Scientist: A helical tyrosine, surrounded by charged side chains, marks this site on the target, sorting nexin-3.

The target sequence is: MADAKIDTSRLDAKPQSISDAYAVPANFLEIDITNPQTHGVGKKRYSDYEVRMKTNIPIFKQKESSVRRRYSDFEWLRTELERDSKIVVPTLPGKALKKMLPFRGDDGIFEDEFIEERRQGLEAFINRVAGHPLAQNERCLHMFLQEPIIDKNYVPGKVRNV

The starting minibinder, 72 residues long, is: MDPDERFAELKARYFPGGPTSDLDELYRILEETEALMREVSGEDDDLLAFLSGFRDQVAERIEEVKAERARQ

Folding the sequences together gives this model.
Amino acid sequence: MADAKIDTSRLDAKPQSISDAYAVPANFLEIDITNPQTHGVGKKRYSDYEVRMKTNIPIFKQKESSVRRRYSDFEWLRTELERDSKIVVPTLPGKALKKMLPFRGDDGIFEDEFIEERRQGLEAFINRVAGHPLAQNERCLHMFLQEPIIDKNYVPGKVRNV
Amino acid sequence: MDPDERFAELKARYFPGGPTSDLDELYRILEETEALMREVSGEDDDLLAFLSGFRDQVAERIEEVKAERARQ
């Protein structure tokens, strides 16, 4: 059935049009952030999310991946990209600032509404970043999406030989 | 000093009666904020999120002050 679609993968999550079904396979990259979980107690309490990737883009070694990431992992990625790439890296979800000045505590950051709002912002962030060709060539992005544990002492660099 | 107290001091230095226009102080605040973020990363996501927002606010303020000086 390749004639109707160039790529026989049913995982082309965002087919663009009927006419695209008769062209060369469109690249796709879909990242979903799901399954929030809260861990720990007190000041060490945090939420993490499942980051699921599906793609046909060859620079990614895995066509599907699933890892769990917490807010500080996303902040790490933002920082690495700002330092090492020439792209304008999007901001992370900013709602937390309005709730915490001039004091902080458990000001609702573990309530379902806030966790869902953060999930949406993180999903928008990572899809914008991972969809950028320059970011796709950064080792930090690949580690973030594919490695179970981020080695923050990694050697920065490009995925393709330059 | 406790990370929460350090953050409170940074906020007070930033906003002594309104946001400061002292560029040297703003750069010092930015540097200290980023240092505190590194210390709490992986330890306190709640505080890290607050610090991240504050860093962005300080960085924006720096650009505002620079633009104001350029118009003189």

How do they meet?

Colleague: Every structure and binding outcome here is computed rather than measured. The binder's third helix rests against that tyrosine, target Y71, while acidic binder residues pair with target lysines and arginines. Each variant is made from, and compared with, the best design so far, which we call the template.

Scientist: Does the D46W, D56L variant show enhanced affinity over the starting template?

Colleague: No, predicted affinity is diminished. In the template, these third-helix aspartates form salt bridges, D46 with target R104 and D56 with target R78. Losing those charge pairs may hurt, but the variant cannot be placed reliably on the target.

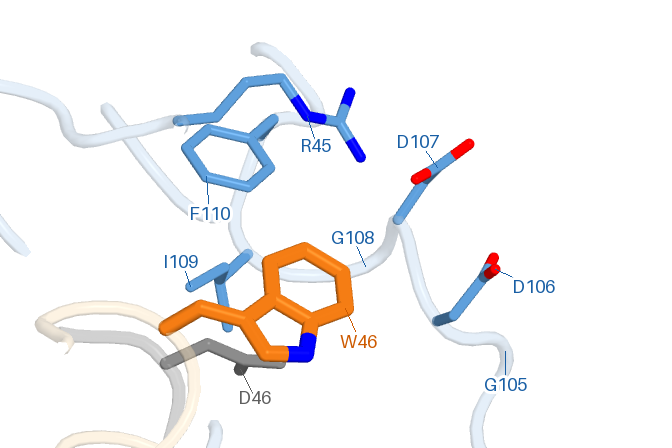
D46W near target R45, I109 and F110, with the old side chain gray, the new one orange and target residues blue. These views use one predicted model apiece and draw its polar contacts as dashes; only those that persist from model to model count as bonds in the text.

Scientist: Does the D46E, F50I variant bind more tightly?

Colleague: No, modelled binding is weaker. Glutamate keeps the charge that pairs with target R104 but lengthens the side chain, and isoleucine removes a third-helix ring lying against target A96 and R104. Without a dependable pose, either could be responsible.

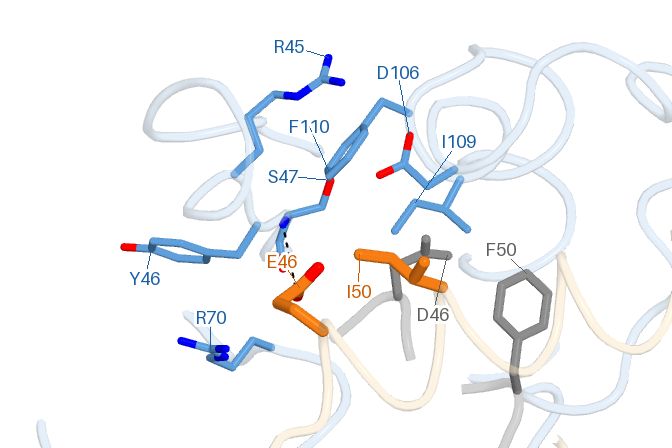
D46E and F50I, with target Y46, R70, I109 and F110.

Scientist: Tell me whether F7S, K11R and A49E improve affinity.

Colleague: No, predicted affinity drops. In the binder's first helix, F7 has no lasting contact and K11 only grazes target L101. A49, in the third, sits against target Y71, where a charge may be costly to bury, though the variant's placement is uncertain.

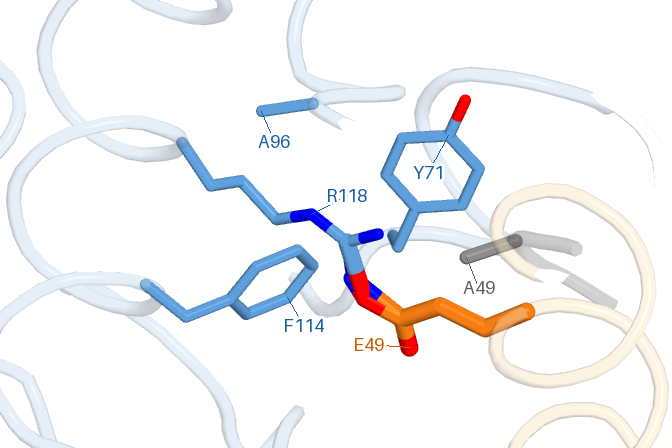
A49E among target Y71, A96, F114 and R118.

Scientist: Is affinity enhanced with D45I and D56Q?

Colleague: No, it is predicted to diminish. Binder D45, early in the third helix, leans on target Y46 and pairs with R70, while binder D56 pairs with target R78. Neutral replacements cannot keep those salt bridges, a plausible cost, although no clear pose emerges.

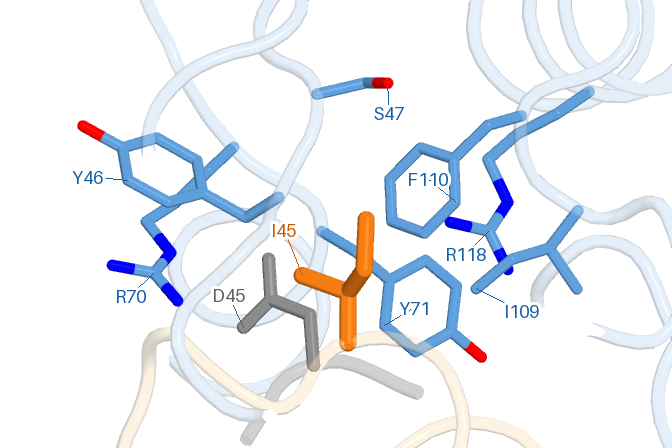
D45I overlaid on the template's pose, near target Y46, R70 and Y71.

Scientist: Do D2M and K11G give tighter binding?

Colleague: No, computed binding is weaker. Binder D2, in the opening loop, just brushes target K43, as binder K11 does target L101. Such faint contacts explain little, and the new pose is unresolved. Glycine might destabilize the first helix.

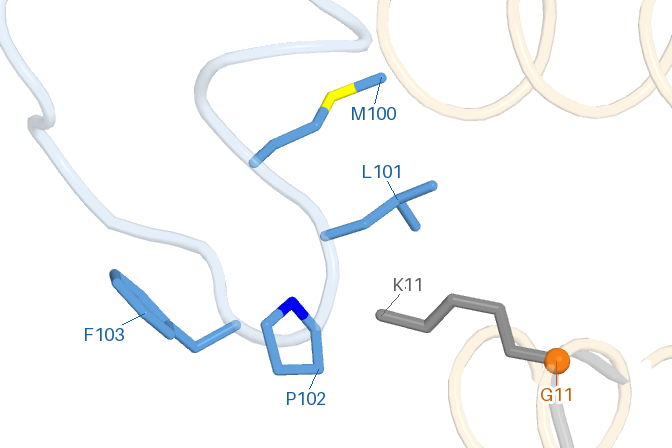
K11G overlaid on the template's pose, beside target M100, L101, P102 and F103.

Scientist: Does D45L with F50M improve affinity?

Colleague: No, expected affinity drops. The binder gives up the carboxylate facing target R70 and the ring against target A96 and R104. Either loss could matter, and the new side chains cannot be located with confidence.

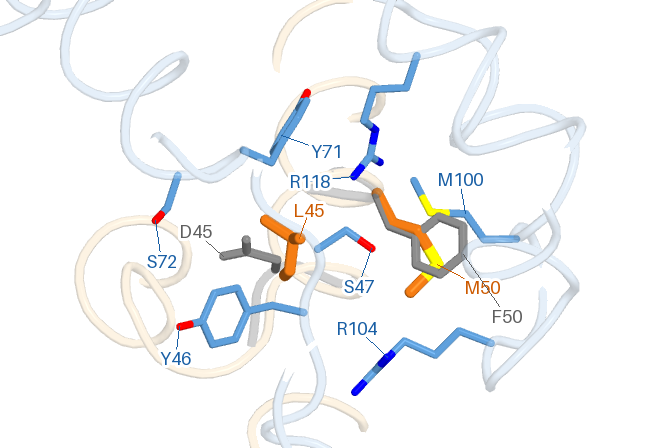
D45L and F50M overlaid on the template's pose, with target Y46, Y71 and R104.

Scientist: Does the E34K, A49V variant show enhanced affinity?

Colleague: Yes, predicted affinity is greatly enhanced. Where alanine meets only target Y71, valine also reaches G94, I109 and R118, and its backbone hydrogen-bonds to that of target K95. Binder F50 trades target A96 for I109. Binder position 34, in the second helix, has no stable contact either way, so fuller hydrophobic packing at 49 is the likelier cause, though it is not isolated. Both substitutions enter the template.

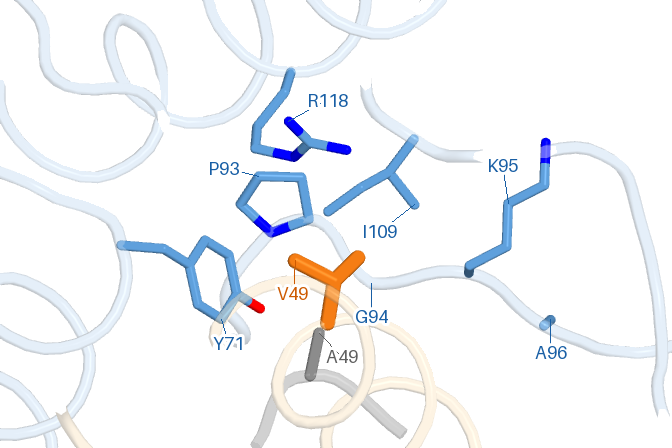
A49V among target Y71, G94, K95, I109 and R118.

Scientist: Does the F50M, R55V, D56N variant bind more tightly than this new template?

Colleague: No, modelled binding is far weaker. Along the template's third helix, F50 lies against target K95, L97 and I109, R55 pairs with target E75, and D56 touches target T91. Disturbing packing and charge together may be too much, but there is no trustworthy pose to show it.

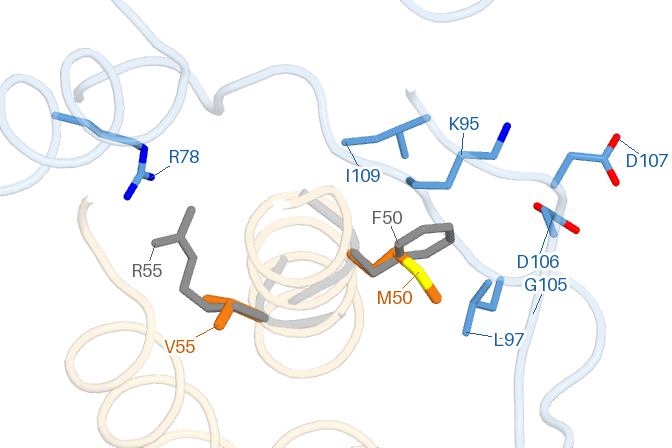
F50M and R55V overlaid on the template's pose, near target R78, K95, L97 and I109.

Scientist: Tell me whether F7Y, F15D and D46F improve affinity.

Colleague: Yes, predicted affinity improves, and all three carry forward. In the template, binder D46 lies against target I109 and F110 with no salt bridge. Phenylalanine plausibly suits that greasy neighborhood better, contacting target F103, R104 and I109. Binder position 7 moves from target L97 to F103, loop position 15 lets go of target M100, and V49 loses target R118. No substitution can take sole credit.

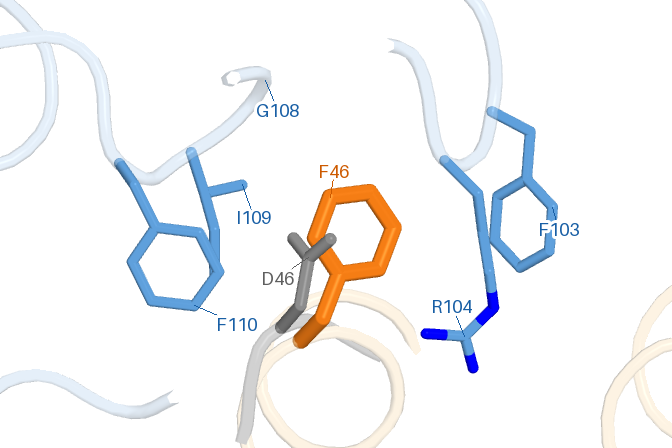
D46F beside target F103, R104, I109 and F110.

Scientist: Do G42W and V49W enhance affinity?

Colleague: Yes, computed affinity is enhanced, and both join the template. The binder's loop glycine only skims target R70 and S72. W42 rests against those and target W76 and K152, hydrogen-bonding to D73 and, through backbone, to S72. Binder W49 keeps target Y71, leaves I109, and engages G94, K95, F114 and R118. Both large rings appear to fill available space. The binder's first helix also gains packing on target L97 and L101, although binder F46 loses target F103.

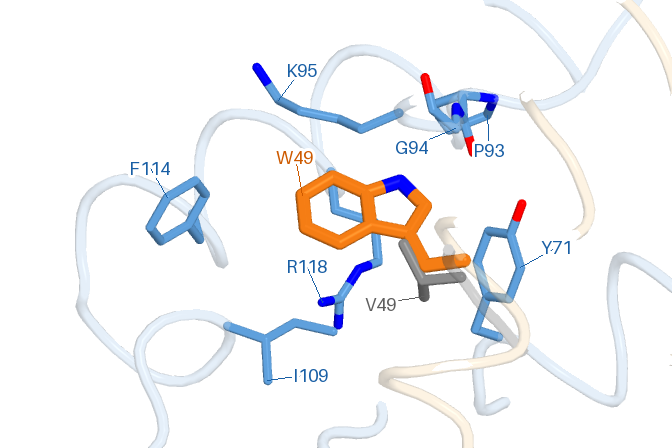
V49W among target Y71, G94, K95, F114 and R118.

Scientist: Does the F50W, G53Y variant bind more tightly?

Colleague: No, predicted binding is much weaker. Binder F50 fits against target K95, L97, L101 and P102, whereas tryptophan meets only K98 and L101. One helical turn along, tyrosine presses on target G94, K95 and K98, where glycine hardly makes contact. The binder shifts and its first helix loses target L101, which suggests crowding against this target loop.

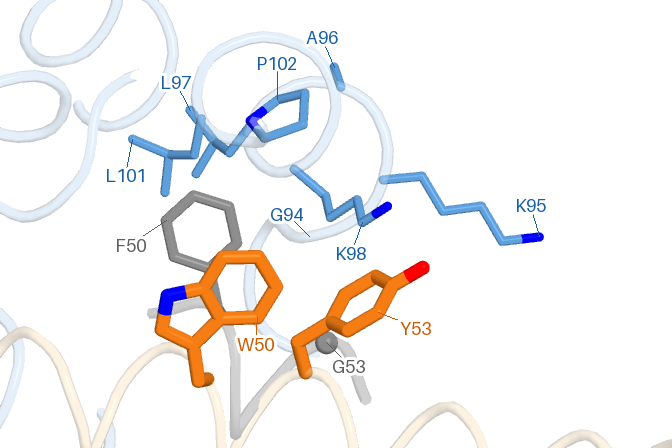
F50W and G53Y, with target G94, K95, L97, K98 and L101.

Scientist: Does D2E with F46Q improve affinity?

Colleague: No, modelled affinity drops. Binder position 2 loses its salt bridge to target K43. Binder F46 covers target P102, R104 and I109; glutamine instead touches I109 and F110 and hydrogen-bonds to the target backbone at G42 and R45. The pose moves, and the new polar contacts apparently do not repay the losses, which include first-helix packing on target L101.

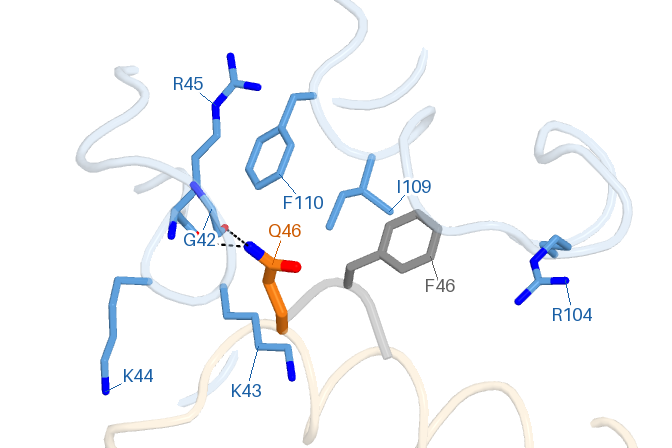
F46Q near target G42, R45, R104, I109 and F110.

Scientist: Is affinity enhanced in the D45H, F46K, D56L variant?

Colleague: No, predicted affinity is sharply diminished. In the template, D45 pairs with target R70 and hydrogen-bonds to S72 and the Y71 backbone, while binder D56 pairs with target R78. The variant removes both acids and swaps the ring near target R104 for a like charge. All three could hurt, though its position remains undetermined.

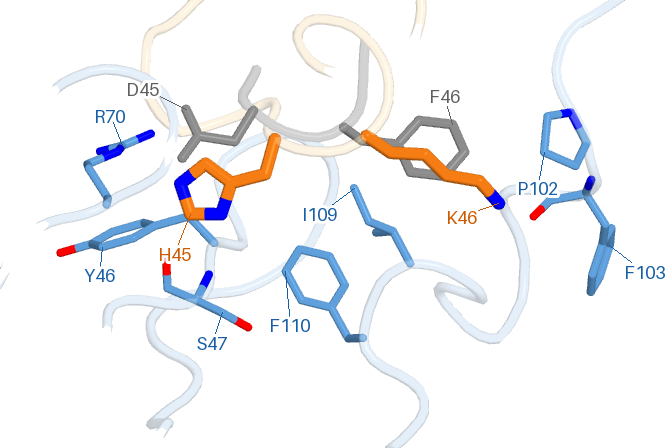
D45H and F46K overlaid on the template's pose, with target Y46, R70, P102 and I109.

Scientist: Do F46V and R55S tighten binding?

Colleague: No, computed binding is far weaker. Of the phenylalanine's target partners, valine keeps only I109, perhaps because it is too short. Binder R55 pairs with target E82 despite sitting near the like-charged R78, and serine finds no lasting partner. The binder also shifts, losing first-helix contact with target L101.

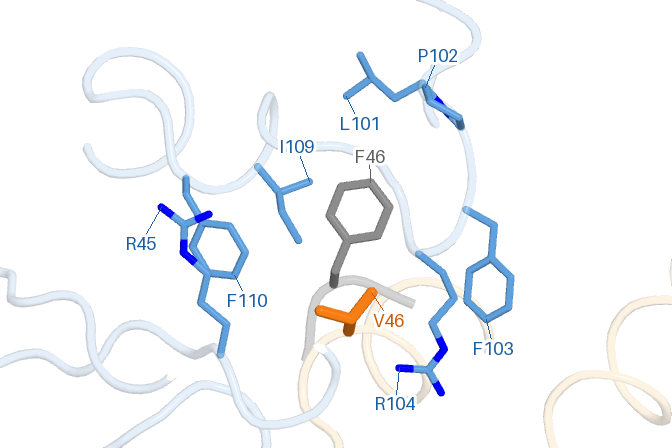
F46V beside target P102, R104 and I109.

Scientist: Tell me whether S52R and Q57S improve affinity.

Colleague: No, predicted affinity drops steeply. In the binder's third helix, S52 hydrogen-bonds to target Y71 and E75, and Q57 rests on target A96. Arginine may be too bulky for the serine's place, but the substitutions come together and yield no reliable pose.

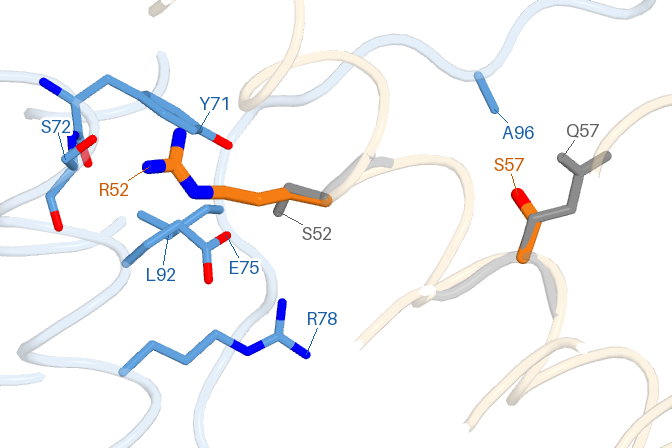
S52R and Q57S overlaid on the template's pose, near target Y71, E75 and A96.

Scientist: Does the E43L, L47I, Q57E variant show enhanced affinity?

Colleague: No, expected affinity is diminished. Binder loop residue E43 has a salt bridge to target K44, whereas leucine merely grazes K43 and R70. In the third helix, position 47 keeps target L101, and position 57 loosens from target A96. The lost charge pair is a reasonable suspect.

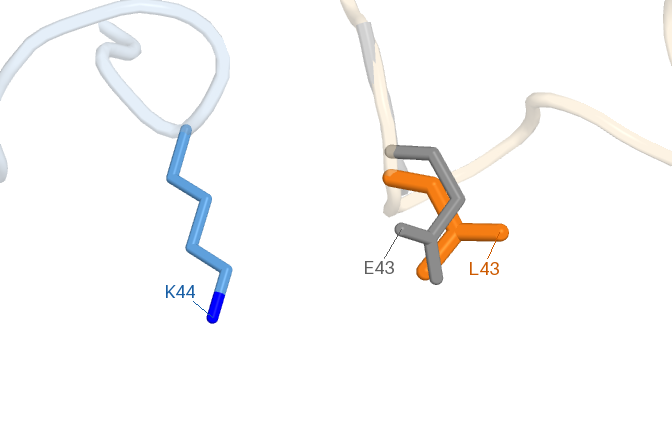
E43L beside target K44.

Scientist: Does the F46H, L48Y variant bind more tightly?

Colleague: No, modelled binding is much weaker. Histidine keeps target I109 but leaves P102 and R104 for D106, hydrogen-bonding to its backbone. In the same binder helix, tyrosine meets target Y71, S72 and E75, just as leucine does. The pose shifts and the first helix loses target L101, possibly from polarity at 46, bulk at 48, or both.

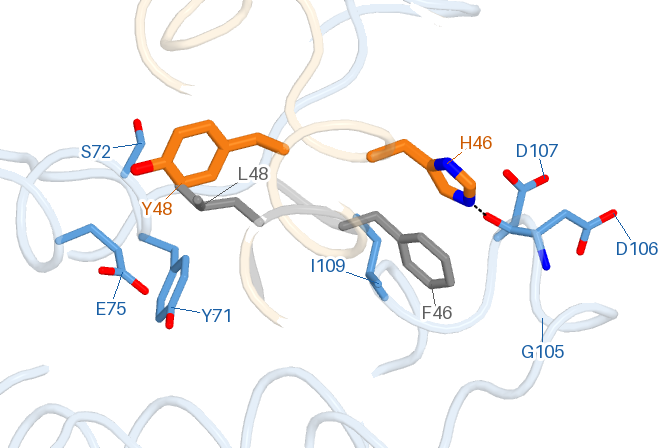
F46H and L48Y, with target Y71, S72, E75, D106 and I109.

Scientist: Do F46E, L47Q and R55Q improve affinity?

Colleague: No, predicted affinity falls a long way. Binder E46 retains only target I109, Q47 loses target L101, and Q55 gives up the salt bridge to target E82. Binder D2 and D4 also lose their pairings with target K43 and R104. Polar side chains at 46 and 47 probably suit this nonpolar patch poorly, though the change at 55 may contribute.

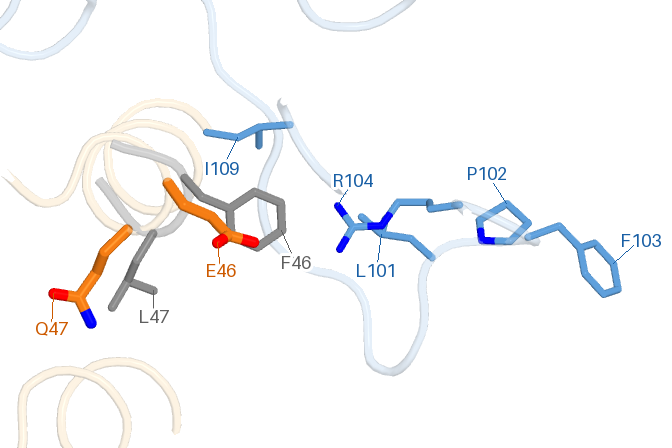
F46E and L47Q near target L101, P102, R104 and I109.

Scientist: Which design comes out best overall?

Colleague: The template carrying F7Y, F15D, E34K, G42W, D46F and A49W, the last reached by way of valine. It is predicted to bind far better than the start, and its interface is modelled with confidence.

Its sequence is: MDPDERYAELKARYDPGGPTSDLDELYRILEETKALMREVSWEDDFLLWFLSGFRDQVAERIEEVKAERARQ

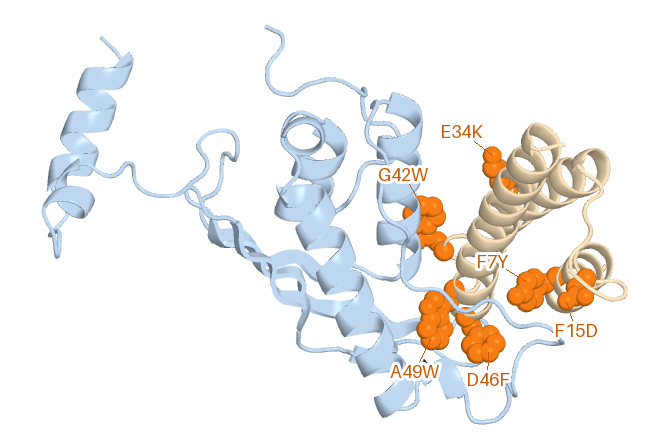
The whole final complex, with the target pale blue, the binder pale orange and side chains that differ from the start as orange spheres.

Scientist: What does this target want from a binder?

Colleague: The predictions favor a helix with a hydrophobic face, bordered by acids. Binder position 49 suits a large nonpolar side chain, with tryptophan against target Y71, F114 and R118. Another tryptophan at loop position 42 reaches target W76, and phenylalanines at 46 and 50 cover parts of the target stretch from K95 to I109. Binder L47 and L48 complete that face, beside a small hydrogen-bonding serine at 52.

Around it, the favored design pairs binder D45 with target R70, binder E43 with target K44, binder D4 and D44 with target R104, and binder D56 with target R78. Binder R55 supplies the opposite charge for target E82.

The predictions argue against removing the charges at 43, 45, 55 or 56, putting an acid at 49, replacing F46 with something small or polar, exchanging F50, or adding bulk at 48, 52 or 53. Context matters too: tryptophan at 46 fares poorly alongside D56L in the starting design, so an aromatic ring is no guarantee. Because every variant combines substitutions, these preferences for individual positions remain inferences.